User: How can a small protein grip a mostly helical surface where greasy side chains lie among charged and polar ones? The target is an antibiotic biosynthesis monooxygenase from Sphingobacteriaceae, and the design is an 88-residue minibinder.

Target sequence: MITRVVKMTFRPEKAEEFLHIFYETQRVIIHQFEGCEKLDLLCDSKNPDQYFTLSYWRSEEDLENYRSSEYFKKTWPTVRALFSERAQAWTLLPQ

Starting binder: SEELRKLLKELKELLKELRELYKEVYGGYSDEKKKKFMKVFVKFAIIAFRIVVGGGAKDPEYRRVFAEGISLVQKVRQLAREDAAANQ

The predicted pose of the binder on its target:
Amino acid sequence: MITRVVKMTFRPEKAEEFLHIFYETQRVIIHQFEGCEKLDLLCDSKNPDQYFTLSYWRSEEDLENYRSSEYFKKTWPTVRALFSERAQAWTLLPQ
Amino acid sequence: SEELRKLLKELKELLKELRELYKEVYGGYSDEKKKKFMKVFVKFAIIAFRIVVGGGAKDPEYRRVFAEGISLVQKVRQLAREDAAANQ
């Protein structure tokens, strides 16, 4: 089991647009990509333009299958266009 | 809009295909049938994404069609789990 964290900083007027996109993409990811056990969206309580996705994957291979998928390739550029700065990501192992 | 109507029509056509593929899975599960279903679901999901980006996220017809597509994926996954359990 691995944890993927993605930090995204949105332009102020684009955060609500992302919430609509996330609702749809969350359901697709969880149901289409079986290696994804859970996918959550969190907002920094003190920085309302900063969001974190927390996703839990059975393996790094399962995560890479999503990240290399046609779905990811067709959707991520649109999401990236909503950012005010480059996203950061971490793939974390349990200790 | 004209673009939204085209995308909705395409989404409905893909849902019809998903319904037929679900019937094949239900009639006798195999990993090959699941793969065929999931290929069409990826197309469905990409069209759904374009509808959301195009401002159609709250359209009642879109929401109904998308919800049914997700329900069918859940059912296919449940049949896959039952098949795996039966082969233990």

Advisor: It has to cover nonpolar patches while leaving polar groups with a partner or access to water. The starting design approaches with its second and third helices. All structures and binding effects here are computed estimates, with no experimental test behind them. Each variant is compared with the baseline, the best design so far.

User: What does A57S do?

Advisor: Predicted affinity is about the same, so the baseline stays. Binder A57 sits in a loop against target H20, and the more polar serine only grazes that histidine. Loosening this contact seems to cost little.

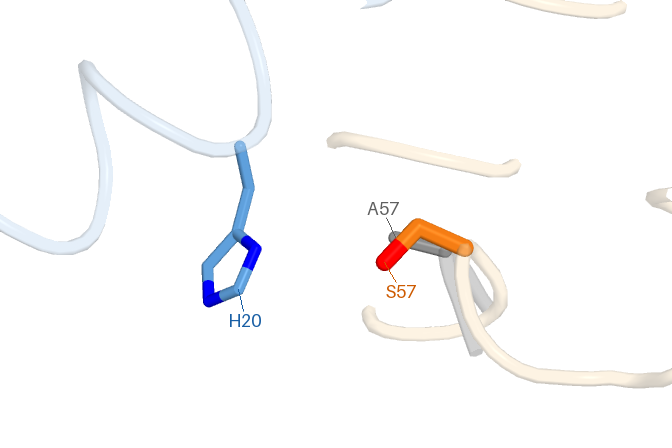
A57S beside target H20, with the old side chain gray, the new one orange and target residues blue. Each close-up shows one of several predicted models, with close polar atoms joined by dashes; the text follows the consensus of the predictions, so the two can differ.

User: And K34P+F49A+R63L?

Advisor: This variant is predicted to bind far more weakly, and it cannot be placed reliably on the target. In helix 2 of the baseline, K34 forms a salt bridge with target E34, and F49 lies against target I21, T25, T75 and T78. Binder R63, in helix 3, has no lasting contact. Proline removes a charge and may disturb the helix, while alanine removes a broad ring, but their effects cannot be separated.

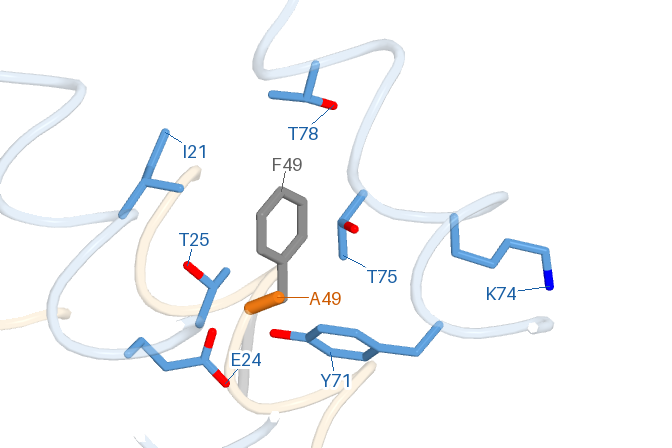
F49A, laid onto the earlier design's pose, with target I21, E24, T25, Y71, K74, T75 and T78.

User: What about K34Q alone?

Advisor: Predicted affinity falls sharply. Neutral glutamine loses the salt bridge to target E34 and finds no other steady partner, and binder F49 loses contact with target T25. This single swap suggests that the positive charge matters here.

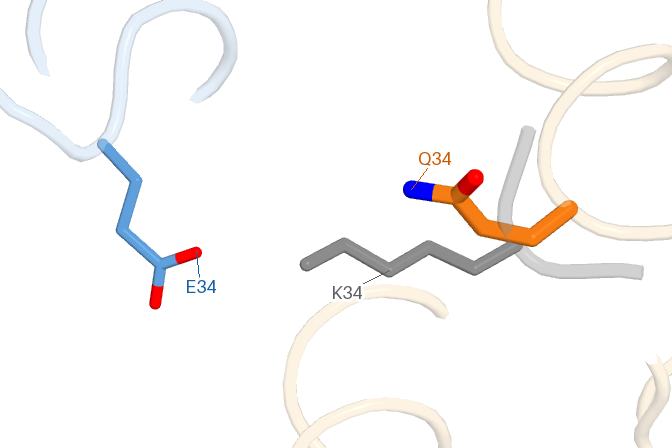
K34Q with target E34.

User: How does M38K fare?

Advisor: It is predicted to bind more tightly and becomes the baseline. The methionine in helix 2 only brushes target H31 and Q32. Lysine rests against target Q32, forms hydrogen bonds with it, including one to its backbone, and adds a salt bridge to target E34. A long side chain with a positive tip plausibly suits this pairing of a backbone carbonyl and an acid.

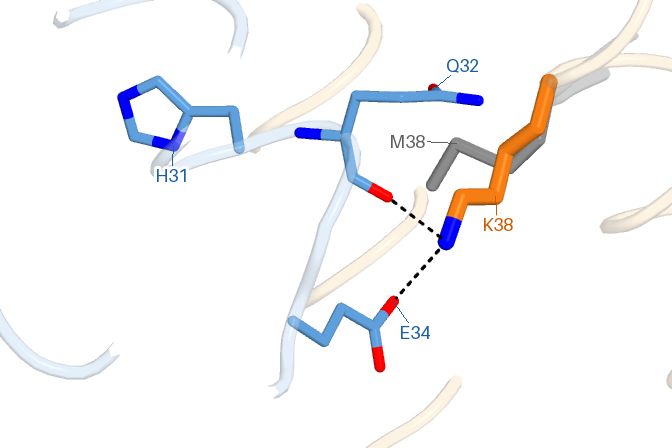
M38K with target H31, Q32 and E34.

User: What happens with K38T+A57T+V73S?

Advisor: These swaps are predicted to destabilize the complex greatly. Binder T38 loses the lysine's hydrogen bonds and salt bridge, hardly reaching target Q32. Loop residue 57 trades target H20 for a faint touch of E24. In helix 3, serine only skims target H31 and Q32, where V73 sits against H31. Lost polar bonds and looser packing could both contribute.

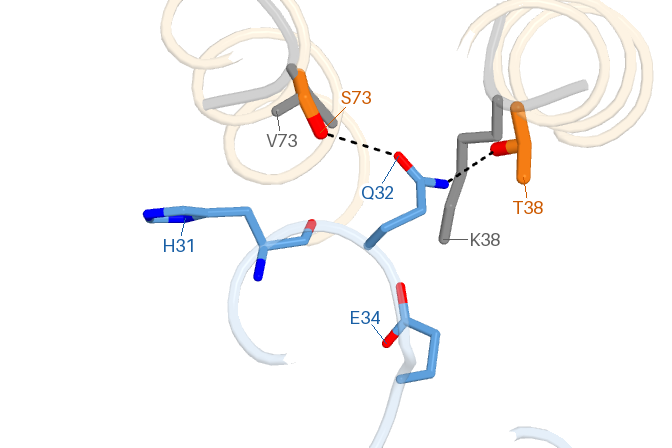
K38T and V73S with target H31, Q32 and E34.

User: And G27A+Q74R+R77K?

Advisor: Predicted binding is essentially unchanged, and the swaps are not kept. Position 27, in binder helix 1, has no steady contact either way. In helix 3, R74 still lies against target H31 but lacks glutamine's hydrogen bond. Binder K77 only grazes target I30 and E34, losing arginine's bond to the I30 backbone. Binder I70 gains contact with target V28, which might offset those losses.

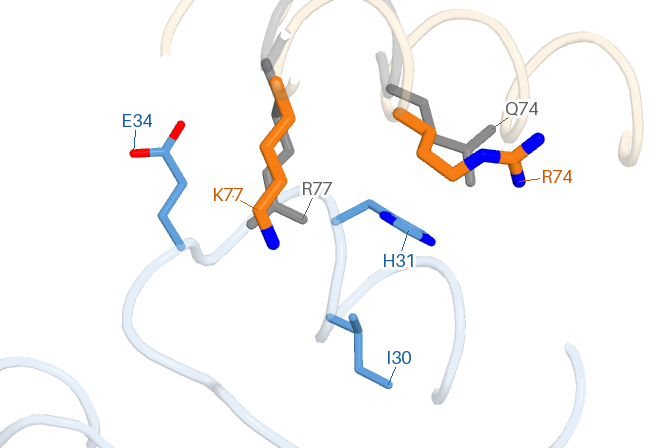
R77K and Q74R with target I30, H31 and E34.

User: What comes of K38Q+I70G+R77F?

Advisor: Predicted affinity drops steeply, with no dependable bound arrangement to inspect. The swaps remove the K38 charge that pairs with target E34, the I70 side chain lying against target R27 and H31, and the R77 group that bonds to the target I30 backbone. Glycine may also loosen helix 3. Any of these could be responsible.

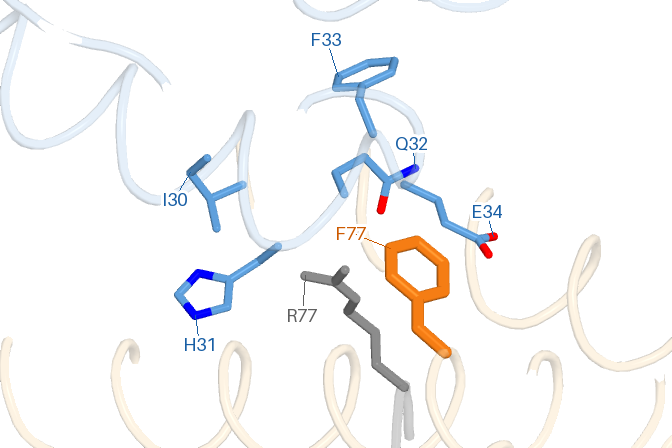
R77F with target I30, H31, Q32, F33 and E34.

User: What does V25I do?

Advisor: It leaves predicted affinity about level, and the baseline stands. Neither valine nor the slightly larger isoleucine at this helix 1 position makes steady contact with the target.

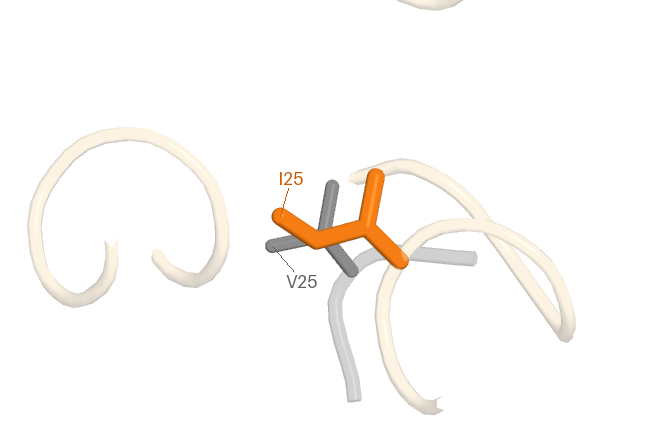
V25I, with no target residue near enough to draw.

User: How about V53N+Q74T+R77Q?

Advisor: The variant is predicted to bind much more weakly, and its placement is too uncertain to give new contacts. In helix 2 of the baseline, V53 nestles against target I21 and T78, a patch that polar asparagine may suit poorly. Binder Q74 and R77 form hydrogen bonds to target H31 and the I30 backbone, respectively, which shorter replacements might not reach.

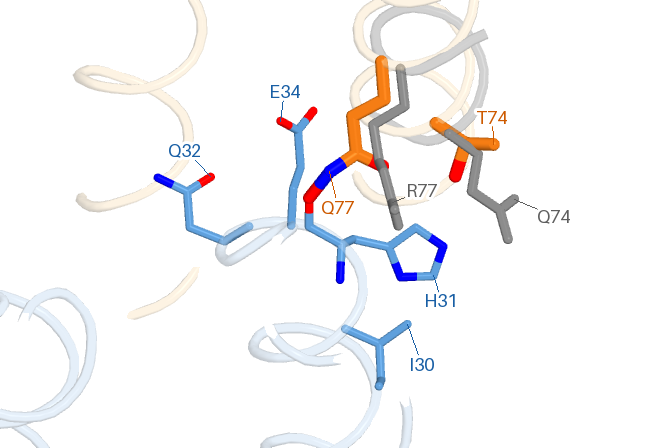
R77Q and Q74T with target I30, H31, Q32 and E34.

User: And R81K?

Advisor: Predicted binding holds steady, so the swap is not adopted. This helix 3 position keeps its positive charge and has no persistent target contact with either side chain.

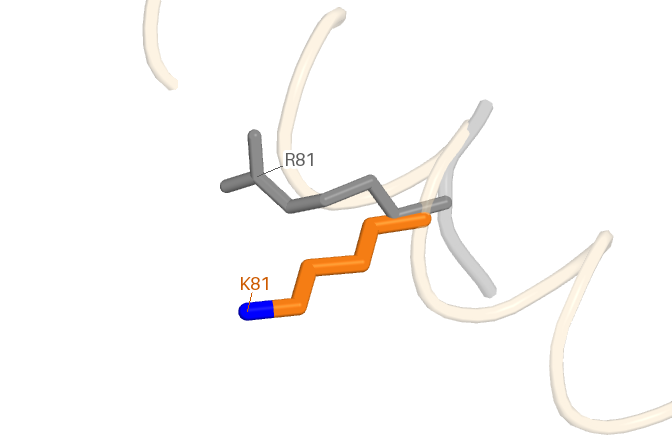
R81K, with no target residue close enough to show.

User: What about E13K+V42E+R77K?

Advisor: Predicted affinity rises greatly, and this becomes the baseline, with M38K retained. In helix 2, V42 rests against target Q32, whereas E42 forms hydrogen bonds to the backbone of target E70 and Y71. These lie at the start of a helix, where exposed backbone NH groups often welcome a carboxylate. Binder residue 77 leaves target I30 and E34 to bond with Q32 and the H31 backbone. Position 13, in helix 1, has no steady contact before or after.

The binder also shifts. Its F41 and A45 meet target I29 and its F49 meets target Q26, while K38, A45 and F49 lose their packing against target Q32, V28 and T25, respectively. The E42 bonds are an appealing explanation, but the three swaps arrive together.

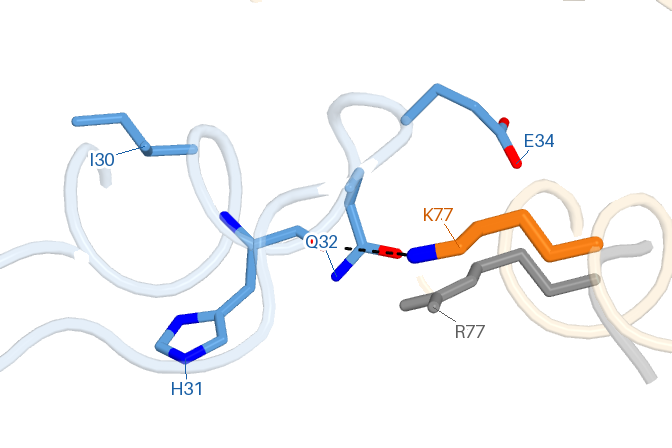
R77K with target I30, H31, Q32 and E34.

User: How does A45W fare?

Advisor: It is predicted to destabilize the complex severely. In helix 2, alanine fits against target I29 and Y71. Tryptophan also reaches target V28, Q32 and F33, with hydrogen bonds to Y71 and the T25 backbone, and binder K38 and E42 gain contacts. However, binder F41 loses target I29, and F49 loses target Q26 and V79. The bulky ring may wedge its neighbors out of place, so added contacts need not mean a better fit.

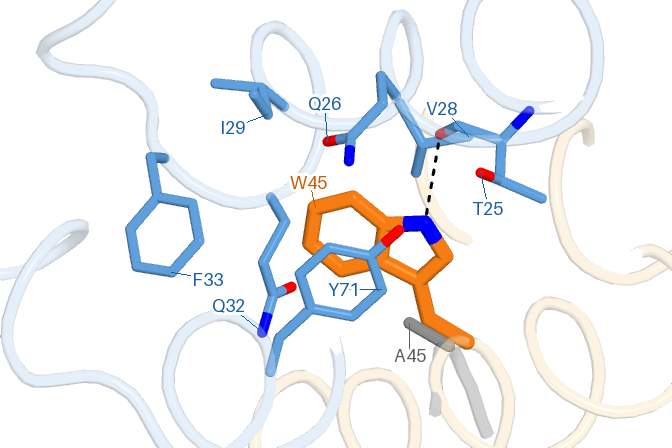
A45W with target T25, Q26, V28, I29, Q32, F33 and Y71.

User: What happens with A57V+F66L+Q74N?

Advisor: Predicted affinity falls. In helix 3, F66 covers target T25, V28 and I29, while leucine holds none of them steadily. Binder V57 adds target H20 to the existing E24 contact, and N74, like Q74, only brushes target Q32. Elsewhere, binder E42 gains packing, but F49 loses target V79 and V52 loses target I21. The missing aromatic ring is a likely cause, though no variant isolates it.

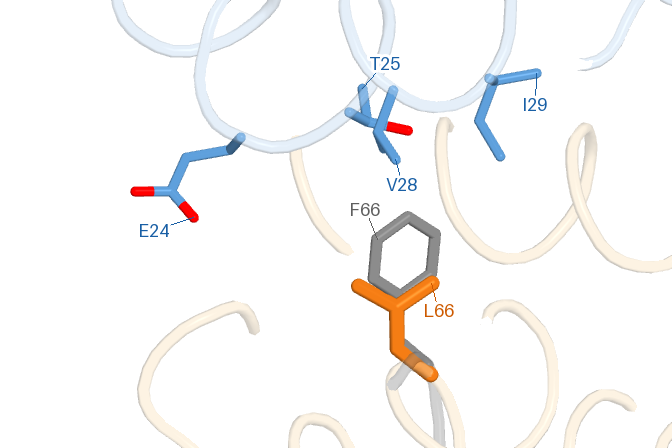
F66L with target E24, T25, V28 and I29.

User: And E42G+V52Y+V53L?

Advisor: This variant is predicted to bind far more weakly. All three swaps lie in helix 2. Glycine gives up the bonds to the target E70 and Y71 backbone and scarcely touches target Q32. Tyrosine keeps target I21 and E24 but trades T25 for H20, bonding to its backbone. Leucine keeps target T78 but loses I21. The binder shifts, and its F41 and A45 leave target I29. Both the lost anchor and the added bulk may matter.

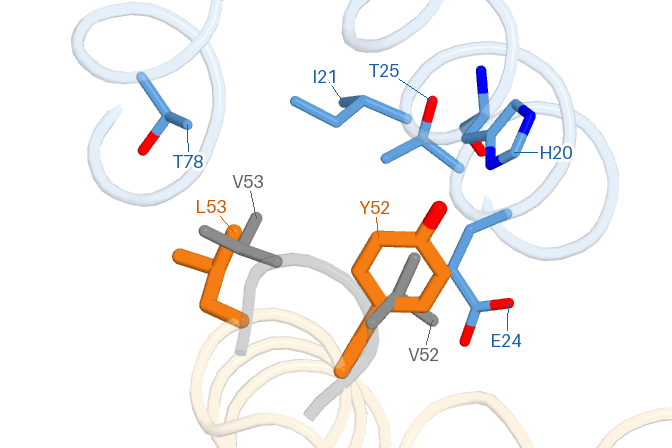
V52Y and V53L with target H20, I21, E24, T25 and T78.

User: What does K38F do?

Advisor: The swap is predicted to destabilize the complex. Phenylalanine lies against target Q32 and bonds to it through its own backbone, but cannot replace lysine's salt bridge to target E34. The binder moves, with F41 and A45 again leaving target I29, and A45 meeting target V28. As with the original methionine, nonpolar bulk seems a poor substitute for a positive charge.

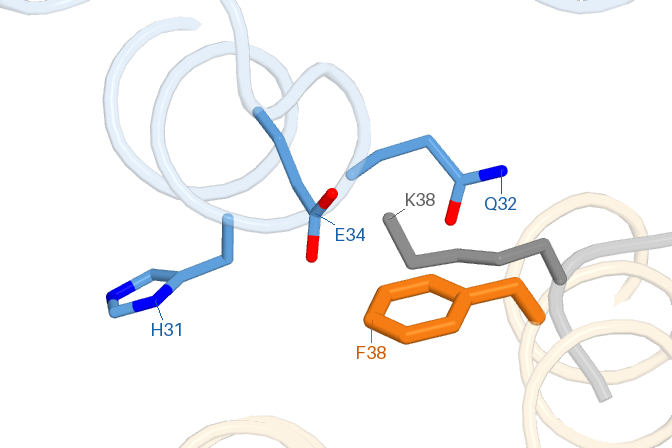
K38F with target H31, Q32 and E34.

User: How about K77R?

Advisor: Predicted affinity hardly moves, so lysine stays. Arginine keeps the bonds to target Q32 and the H31 backbone and adds a salt bridge to target E34. The contacts do not explain why that brings no benefit. This reversal does suggest that the gain from E13K+V42E+R77K depends little on R77K.

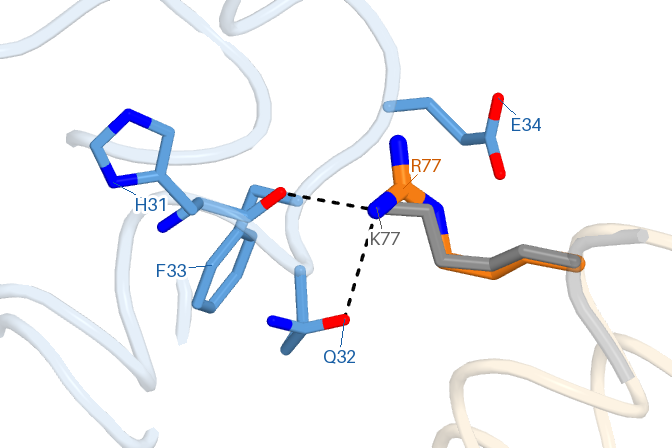
K77R with target H31, Q32, F33 and E34.

User: And F41N+A45V+K77H?

Advisor: Much weaker binding is predicted. In helix 2, N41 gains a hydrogen bond to target Q32 but loses the ring's contact with target I29, and V45 exchanges target I29 for V28. Binder H77 still bonds to the target H31 backbone but no longer to Q32. Other contacts rearrange, with binder Y62 bonding to target E24 and F49 losing target Q26 and V79. Uncovering target I29 may be costly, but no single swap can be blamed.

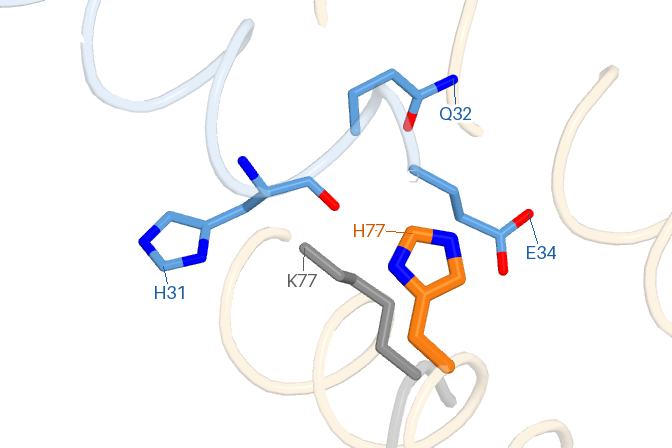
K77H with target H31, Q32 and E34.

User: Which design comes out best overall?

Advisor: The one carrying E13K+M38K+V42E+R77K, which is predicted to bind far more tightly than the start and has a confidently modeled interface.

Final binder: SEELRKLLKELKKLLKELRELYKEVYGGYSDEKKKKFKKVFEKFAIIAFRIVVGGGAKDPEYRRVFAEGISLVQKVKQLAREDAAANQ

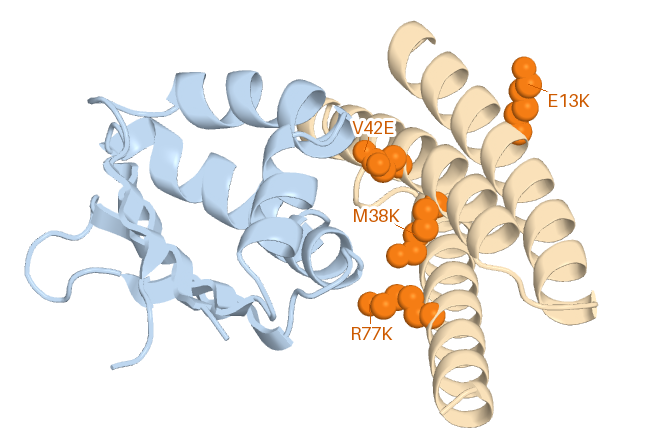
The whole final complex, with the target pale blue, the binder pale orange and side chains that differ from the start as orange spheres.

User: What does this target want from a binder?

Advisor: The predictions favor a fitted nonpolar center with polar anchors around it. Single swaps give the clearest support to lysines at binder positions 34 and 38, both pairing with target E34, and to alanine over tryptophan at 45, against target I29 and Y71. At binder position 77, lysine and arginine serve about equally beside target H31 and Q32.

Combined swaps point, less firmly, to glutamate at 42 for the target E70 and Y71 backbone. They also favor phenylalanines at 41, 49 and 66, covering the surface around target I21, V28, I29 and V79, and compact valines at 52 and 53 beside target I21.

The changes to avoid, by these predictions, are removing the charge at binder position 34 or 38, crowding position 45, and stripping away the aromatic rings. Conservative swaps away from the interface, as at 25 and 81, are expected to do little for affinity.